The target was a bacterial HicB-like antitoxin of toxin-antitoxin system domain-containing protein.

Target sequence: MRYAVVVEKAGNNYSAYAPDLPGCIATGNTVKEAEQEIREAIKFHIEGLREDGLPVPAPASVVEYLDIAA

Starting minibinder sequence: SRAARRRQYLKNAFALLDLLQQFIEAGGRPVTSYLRSPEEALEEARALREAVFGEPYWGEEEREPGFRERVERLKRELLAALAALEELVRRQ

Structure prediction before any mutation:
């Protein structure tokens, strides 16, 4: 499975979340750390859904970078 | 393992708490795209409270040095964040 992840600069660190997995979030002191943490958080989230007998939301988000003339 | 899953659960909880605290420190203005309004932040904080305070079995993790202190700090700081978020919503 391949989930989209959004990594953002926060106040003094970075946050990461998966748009298709509500509540699946992580932080890290660097972008690479936040990416590593969200990878583990996604695994944990999916395992928890399966243990509870709940459906795992399919990857459905696409992230694009758009050039905007301003 | 159960121990690894409980440690990851705490990491996820502290990550969300950190973002809630940053949101509060910013006066309720979005710091990231995850928390966009005081009402949304309060809803997330309430869901986290239910998860953290409702977790009945910390099991083997309670024997790790500092584990109990980390959970108590999480609970204390989460309650403080809830109070602050309720105030932010009330002022809207």
């Amino acid at each position: 499975m391949r989930y989209a992840v959004v990594v953002e600069k926060a106040g003094n660190n970075y946050s990461a979340y998966a748009p298709d997995l509500p509540g699946c979030i992580a932080t890290g002191n660097t972008v690479k750390e936040a990416e590593q943490e969200i990878r583990e958080a996604i695994k944990f989230h999916i395992e928890g859904l399966r243990e509870d007998g709940l459906p795992v939301p399919a990857p459905a988000s696409v992230v694009e970078y758009l050039d905007i003339a301003a | 393992s159960r121990a690894a899953r409980r440690r990851q659960y705490l990491k996820n909880a502290f990550a969300l708490l950190d973002l809630l605290q940053q949101f509060i420190e910013a006066g309720g203005r979005p710091v990231t795209s995850y928390l966009r309004s005081p009402e949304e932040a309060l809803e997330e904080a309430r869901a986290l409270r239910e998860a953290v305070f409702g977790e009945p079995y910390w099991g083997e993790e309670e024997r790790e040095p500092g584990f109990r202190e980390r959970v108590e700090r999480l609970k204390r700081e989460l309650l403080a964040a809830l109070a602050a978020l309720e105030e932010l919503v009330r002022r809207q």

All structures and binding outcomes were computer predictions, not measurements.

Predicted affinity for the p.Ala15Gln mutant stayed about the same. In the binder's first helix, Ala15 had packed against target Ala26. Glutamine kept that contact, and its longer, polar side chain reached target Glu37 with a hydrogen bond. Elsewhere, binder Tyr34 gained packing with target Gly23 while binder Val31 lost it with target Ala10, so gains and losses may have cancelled. The starting design remained the incumbent.

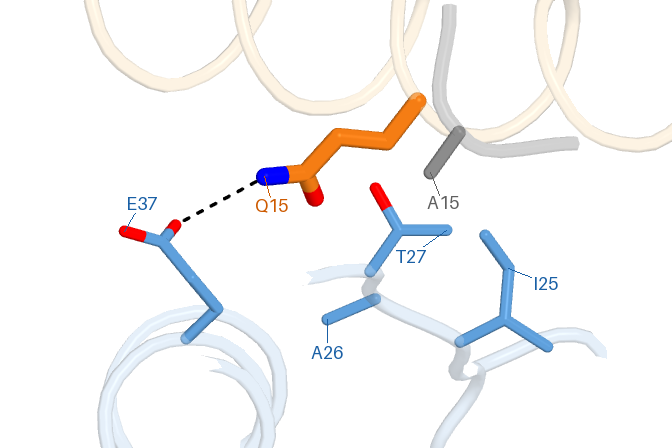
Binder p.Ala15Gln, with the old side chain in gray, the new one in orange, and target Ile25, Ala26, Thr27 and Glu37 in blue. Here and below, any dashes link polar atoms that lie close in one sampled model; the text counts only contacts that most of the models share.

Next to the incumbent, the p.Ala15Leu + p.Leu16Ser + p.Tyr34Phe mutant was predicted to bind far worse. Binder Ala15 and Leu16 had rested against target Ala26 and Ile25, while the binder's loop residue Tyr34 had covered target Tyr17 and Ile25 and hydrogen-bonded to the backbone of target Gly23. The mutant could not be placed reliably on the target. Losing leucine's nonpolar bulk or tyrosine's hydroxyl might have mattered, but no mutation could be singled out.

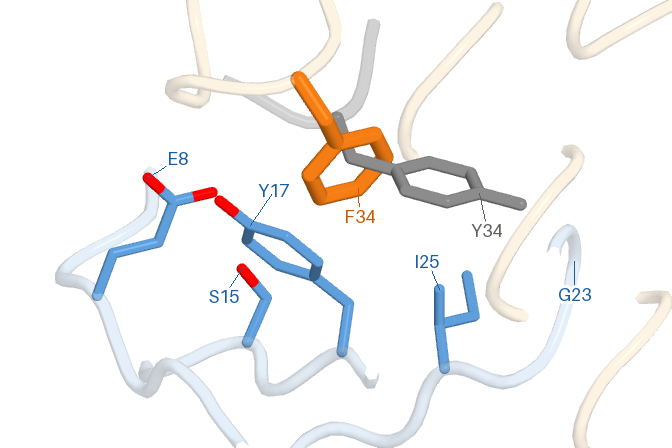
Binder p.Tyr34Phe with target Tyr17, Gly23 and Ile25.

As I read the prediction, p.Leu19Lys + p.Val31Trp was a loss for binding. Leu19, in the binder's first helix, had packed against target Ser15 and Thr27, and binder loop residue Val31 against target Ala10. No trustworthy bound arrangement emerged. A charge at a packing position and a large ring in place of valine were both plausible causes.

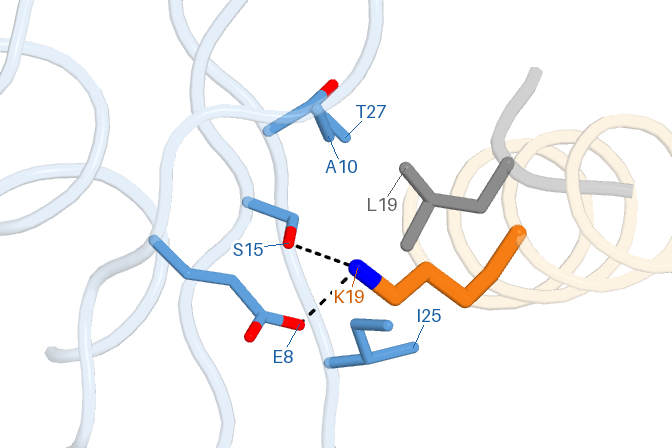
Binder p.Leu19Lys with target Ser15, Ile25 and Thr27.

Modeling suggested that, with p.Gln8Tyr + p.Leu16Phe, the binder gained affinity. Gln8, in the binder's N-terminal loop, had leaned on target Phe44, which the tyrosine only grazed. Binder Phe16 kept leucine's contact with target Ile25, perhaps offering it a broader nonpolar surface. Binder Arg7 now met target Gly48 and took over the salt bridge to target Glu51 from binder Arg5. Binder Tyr9 reached target Ala41, although binder Val31 and Thr32 loosened from target Ala10. Neither mutation could take sole credit, and both were carried forward in the new incumbent.

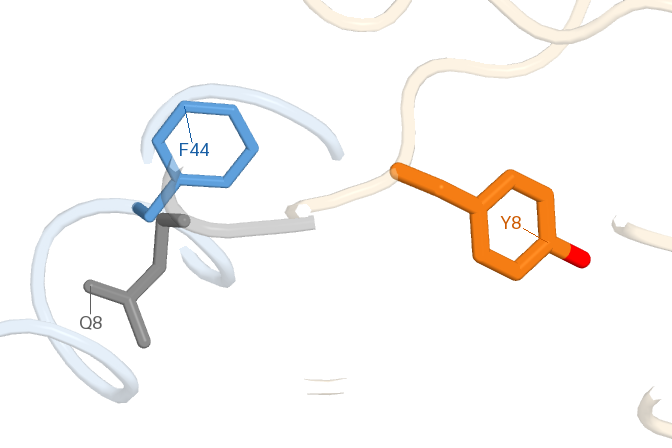
Binder p.Gln8Tyr with target Phe44, the old binder overlaid on the new pose.

A note on p.Tyr9Ser + p.Leu19Ala + p.Gln21Lys: predicted binding went down. In the binder's N-terminal loop, Tyr9 had spanned Glu40, Ala41 and Phe44 of a target helix, whereas serine kept only Phe44. Binder Ala19 lost leucine's contacts with target Ser15 and Thr27, and position 21 of the same binder helix had no lasting contact before or after. Reduced packing was a possible cause, though the effects could not be separated.

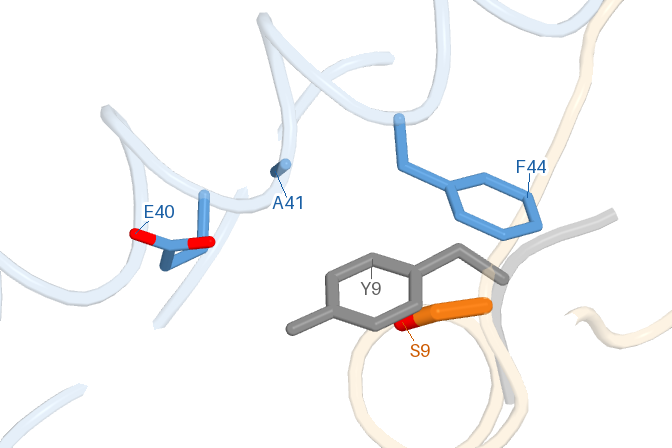
Binder p.Tyr9Ser with target Glu40, Ala41 and Phe44.

In mutant p.Asn12Gln, computed target binding was roughly preserved. Asn12, in the binder's first helix, had hydrogen-bonded to the backbone of target Gly23 and Ile25. Glutamine, one methylene longer, merely brushed that stretch. New contacts, including binder Ala4 against target Phe44, may have compensated. The incumbent kept its asparagine.

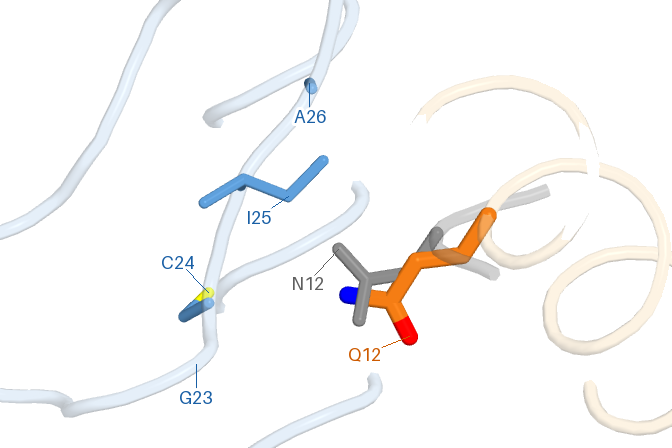
Binder p.Asn12Gln with target Gly23, Cys24, Ile25 and Ala26.

Predicted affinity for the p.Thr32Arg + p.Tyr34Leu mutant fell steeply. In this binder loop, Thr32 had only skimmed the target, but Tyr34 had packed against target Tyr17 and Ile25 and hydrogen-bonded to target Ser15. The mutant had no dependable placement. Leucine offered neither a ring nor a hydroxyl, which suggested one explanation, though the bulky, charged arginine could also have contributed.

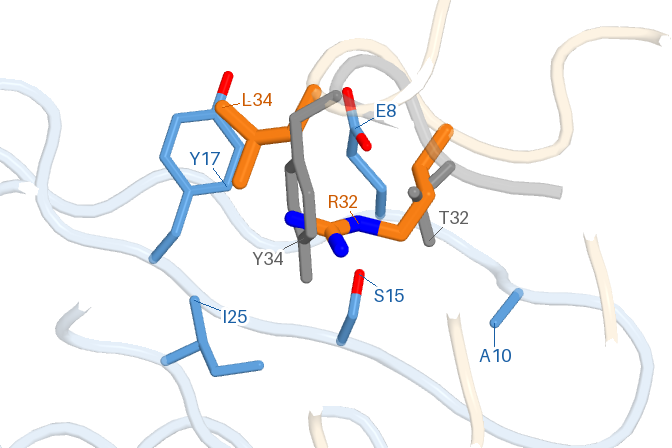
Binder p.Thr32Arg + p.Tyr34Leu with target Glu8, Ala10, Ser15, Tyr17 and Ile25.

Compared with the incumbent, the p.Asn12Ala + p.Val31Gly mutant was expected to bind worse. Binder Ala12 had no side-chain amide to bond with the backbone of target Gly23 and Ile25. Binder Val31 had lightly touched target Lys9, Ala10 and Gly11, and glycine grazed only the first. The binder also shifted on the target. Lost hydrogen bonds, a more flexible loop, or both might have been responsible.

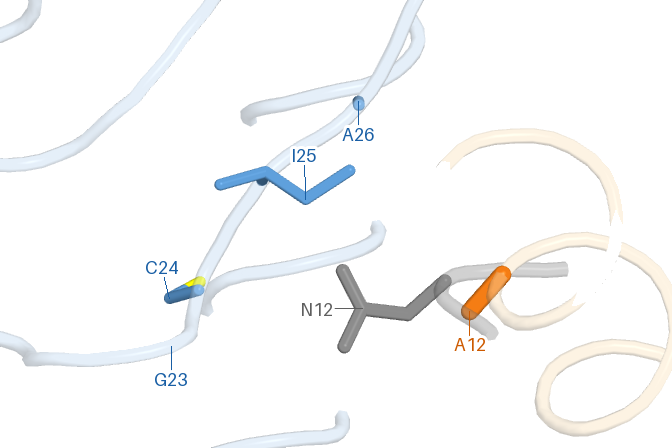
Binder p.Asn12Ala with target Gly23, Cys24, Ile25 and Ala26.

The way I saw it, p.Leu19Met was a large loss for predicted binding. Binder Leu19 had sat against target Ser15 and Thr27; methionine kept Ser15 but exchanged Thr27 for Ile25. Since this mutation came alone, hydrophobicity was apparently not enough here. Leucine's branched shape probably suited these target strands better than a longer, flexible chain, though the modest contact changes did not explain the size of the drop.

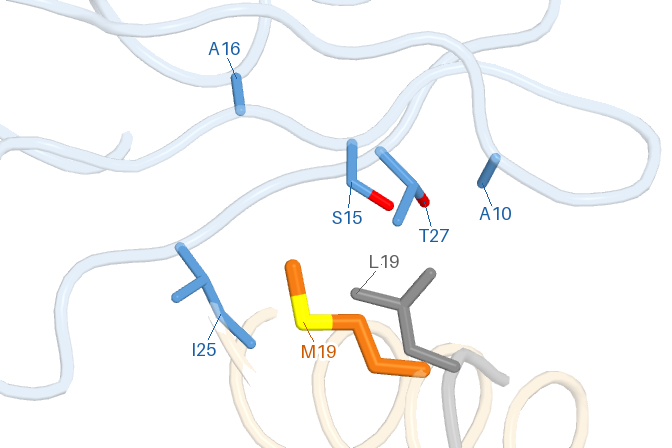
Binder p.Leu19Met with target Ser15, Ile25 and Thr27.

Modeling suggested that, after p.Arg6Met, the binder retained about the same affinity. Arg6, in the binder's N-terminal loop, had made only glancing contact with target Asp52, and methionine found no regular partner. Neighboring contacts rearranged, but the charge at this position seemed to contribute little. The incumbent stood.

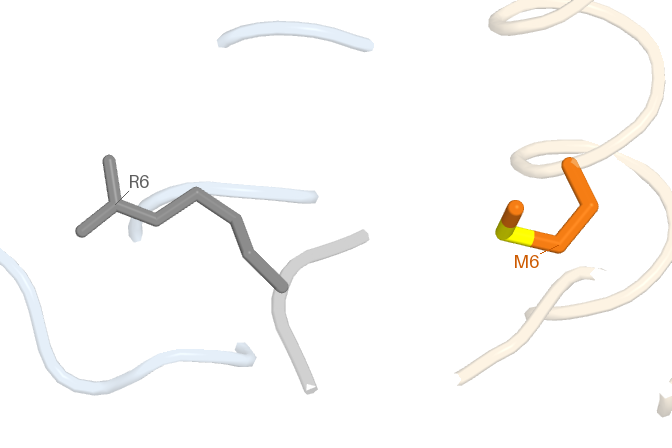
Binder p.Arg6Met, the old binder overlaid on the new pose, with no target residue near enough to draw.

A note on p.Tyr9Ser + p.Lys11Arg + p.Arg49Lys: predicted binding went up. Binder Ser9 again kept only target Phe44 from tyrosine's packing partners. Arg11, in the binder's first helix, maintained lysine's salt bridge to target Glu37, possibly with better geometry from its guanidinium group. Position 49, in the binder's second helix, had no persistent target contact either way. Binder Arg7 switched its salt bridge from target Glu51 to Asp52, and binder Val31 regained target Ala10.

All three mutations entered the new incumbent, with the credit unresolved. Serine at binder position 9 was evidently tolerable, which cast more suspicion on p.Leu19Ala in the earlier combination.

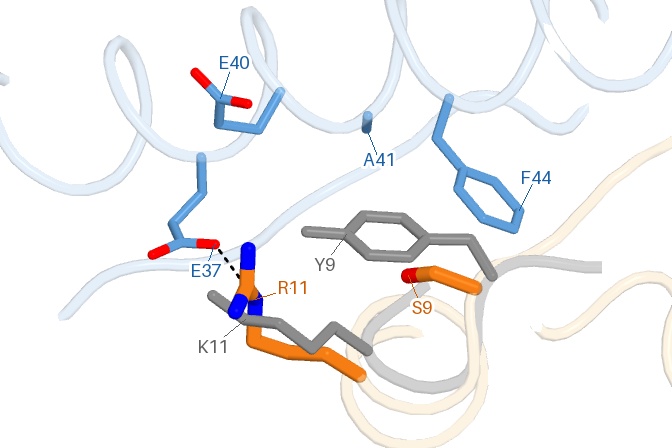
Binder p.Tyr9Ser + p.Lys11Arg with target Glu37, Glu40, Ala41 and Phe44.

In mutant p.Ser33Arg, computed target binding was greatly diminished. The hydroxyl of binder loop residue Ser33 had hydrogen-bonded to target Glu8 and Tyr17, alongside a bond from its backbone to that same glutamate. Arginine kept only the backbone bond. Binder Tyr34 also lost its bond to target Ser15, and binder Tyr57 lost target Phe44 and Glu47. Despite the nearby negative charge, the site appeared to prefer a short hydroxyl side chain to a long positive one.

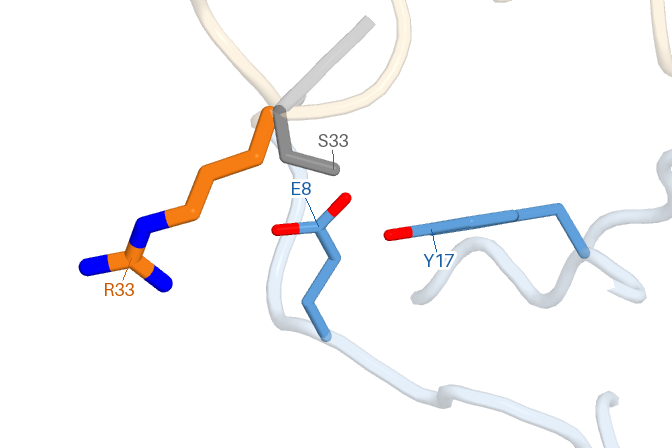
Binder p.Ser33Arg with target Glu8 and Tyr17.

Predicted affinity for the p.Asn12Gln + p.Ala15Lys + p.Asp18Glu mutant dropped sharply. Along the binder's first helix, Gln12 kept asparagine's packing against target Ala41, and Glu18 kept aspartate's hydrogen bond to target Asn13 while adding one to target Thr27. Binder Ala15 had packed against that threonine, whereas lysine only brushed it and target Glu33 and Glu37. Binder Leu19 also lost target Thr27. Lengthening three side chains on one helical face may have disturbed its fit.

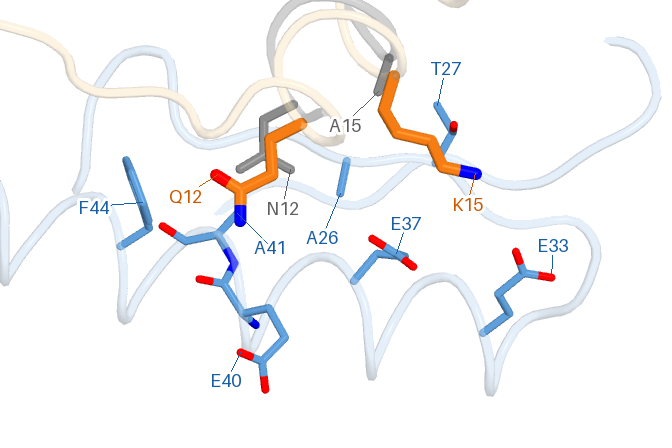
Binder p.Asn12Gln + p.Ala15Lys with target Thr27, Glu33, Glu37 and Ala41.

Next to the incumbent, the p.Ala15Gln mutant was predicted to bind better. Where binder Ala15 had met only target Thr27, glutamine packed against target Ala26, Thr27 and Glu37 and hydrogen-bonded to the glutamate. Among other adjustments, binder Asn12 traded packing with target Ala41 for a bond to the backbone of target Ile25. The same mutation had been neutral in the starting design, so its value seemed to depend on the intervening changes. This mutant became the incumbent.

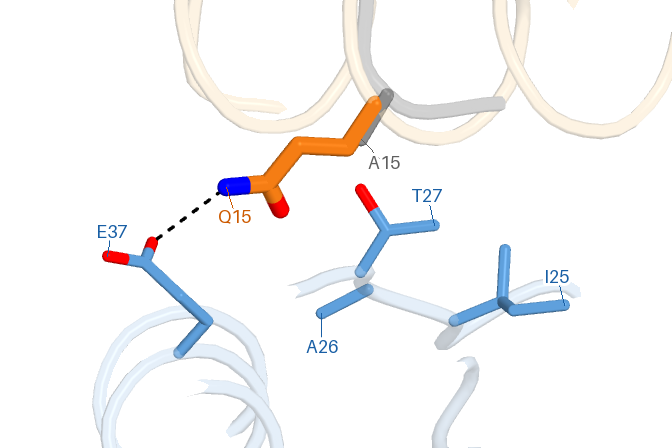
Binder p.Ala15Gln with target Ile25, Ala26, Thr27 and Glu37.

To my eye, p.Gln15Trp was a heavy loss for modelled binding. Tryptophan still lay against target Ala26, Thr27 and Glu37, but glutamine's hydrogen bond to the glutamate was gone. Binder Tyr57 also lost its packing with target Phe44 and Glu51. A rigid, bulky ring apparently could not stand in for a flexible amide beside this acidic residue.

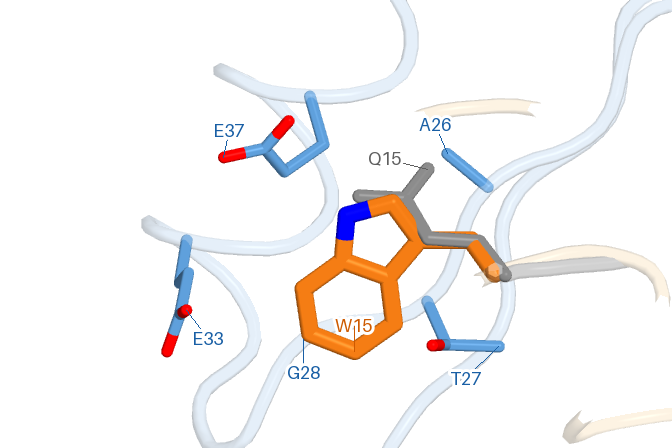
Binder p.Gln15Trp with target Ala26, Thr27 and Glu37.

Modeling suggested that, with p.Gln22Ala + p.Thr32Ser + p.Tyr34Phe, the binder lost a great deal of affinity. In its first helix, Ala22 gave up glutamine's hydrogen bonds to target Asn13 and the backbone of target Gly11. Binder Ser32 lost threonine's packing against target Ala10. Binder Phe34 still covered target Tyr17 and Ile25 but had no hydroxyl for the backbone of target Gly23. Binder Asp18 also let go of target Asn13. The combined loss of polar contacts was a likely cause, with no single mutation isolated.

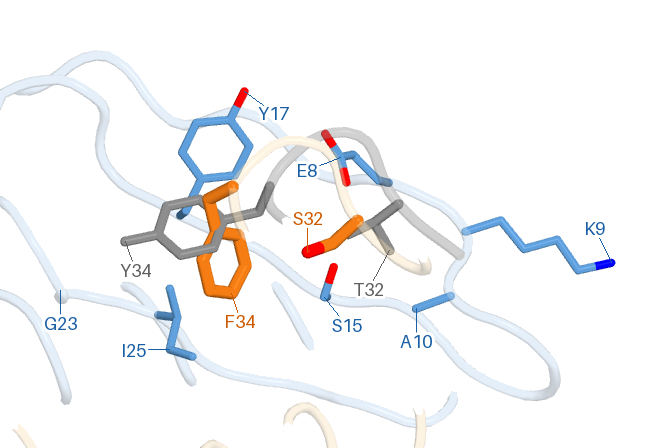
Binder p.Thr32Ser + p.Tyr34Phe with target Ala10, Tyr17, Gly23 and Ile25.

A note on p.Ala3Ser: predicted binding more or less stayed put. Ala3, in the binder's N-terminal loop, had scarcely reached target Leu54 and Pro55, and serine held no lasting contact. So peripheral a position probably had little use for a hydroxyl. The incumbent was unchanged.

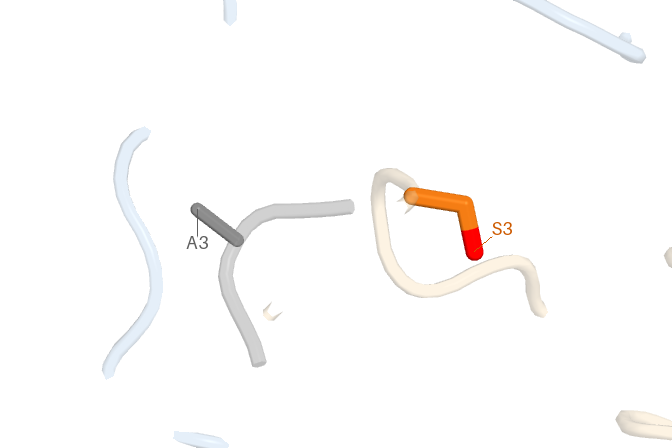
Binder p.Ala3Ser, the old binder overlaid on the new pose, with no target residue near enough to draw.

The best design overall carried p.Gln8Tyr + p.Tyr9Ser + p.Lys11Arg + p.Ala15Gln + p.Leu16Phe + p.Arg49Lys. It was predicted to bind far better than the starting design, and its interface was modelled with confidence.

Final sequence: SRAARRRYSLRNAFQFLDLLQQFIEAGGRPVTSYLRSPEEALEEARALKEAVFGEPYWGEEEREPGFRERVERLKRELLAALAALEELVRRQ

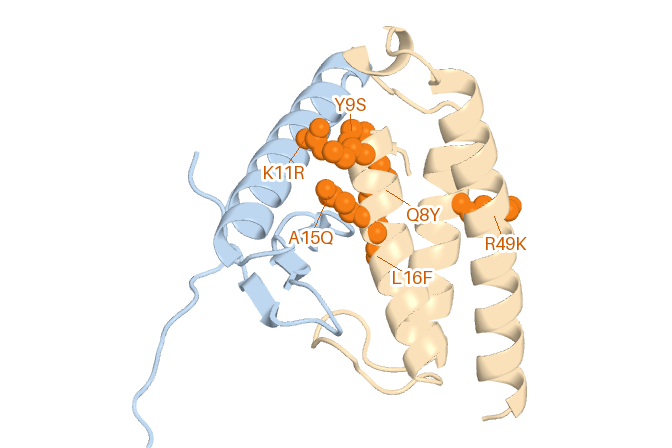
The whole final complex, with the target in pale blue, the binder in pale orange, and side chains that differed from the start as orange spheres.

The predictions favored a binder whose first helix combined nonpolar packing with well-placed polar groups. Binder Phe16 and Leu19 packed around target Ile25, while binder Arg11 and Gln15 offered target Glu37 a positive charge and an amide. Binder Asn12, Asp18 and Gln22 supplied hydrogen bonds to the target's backbone or its Asn13. In the following binder loop, the favored side chains were a small hydroxyl at 33, facing target Glu8, and tyrosine at 34, against target Tyr17 and Ile25. Binder Arg7 paired with target Asp52, binder Tyr8 ended up against target Gly23, and binder Ser9 and Tyr57 met target Phe44.

The clearest things to avoid in the binder were methionine at 19, arginine at 33 and tryptophan at 15, each of which alone sharply lowered predicted binding. Every mutant lacking binder Tyr34 also fared far worse in the predictions, though always alongside other mutations.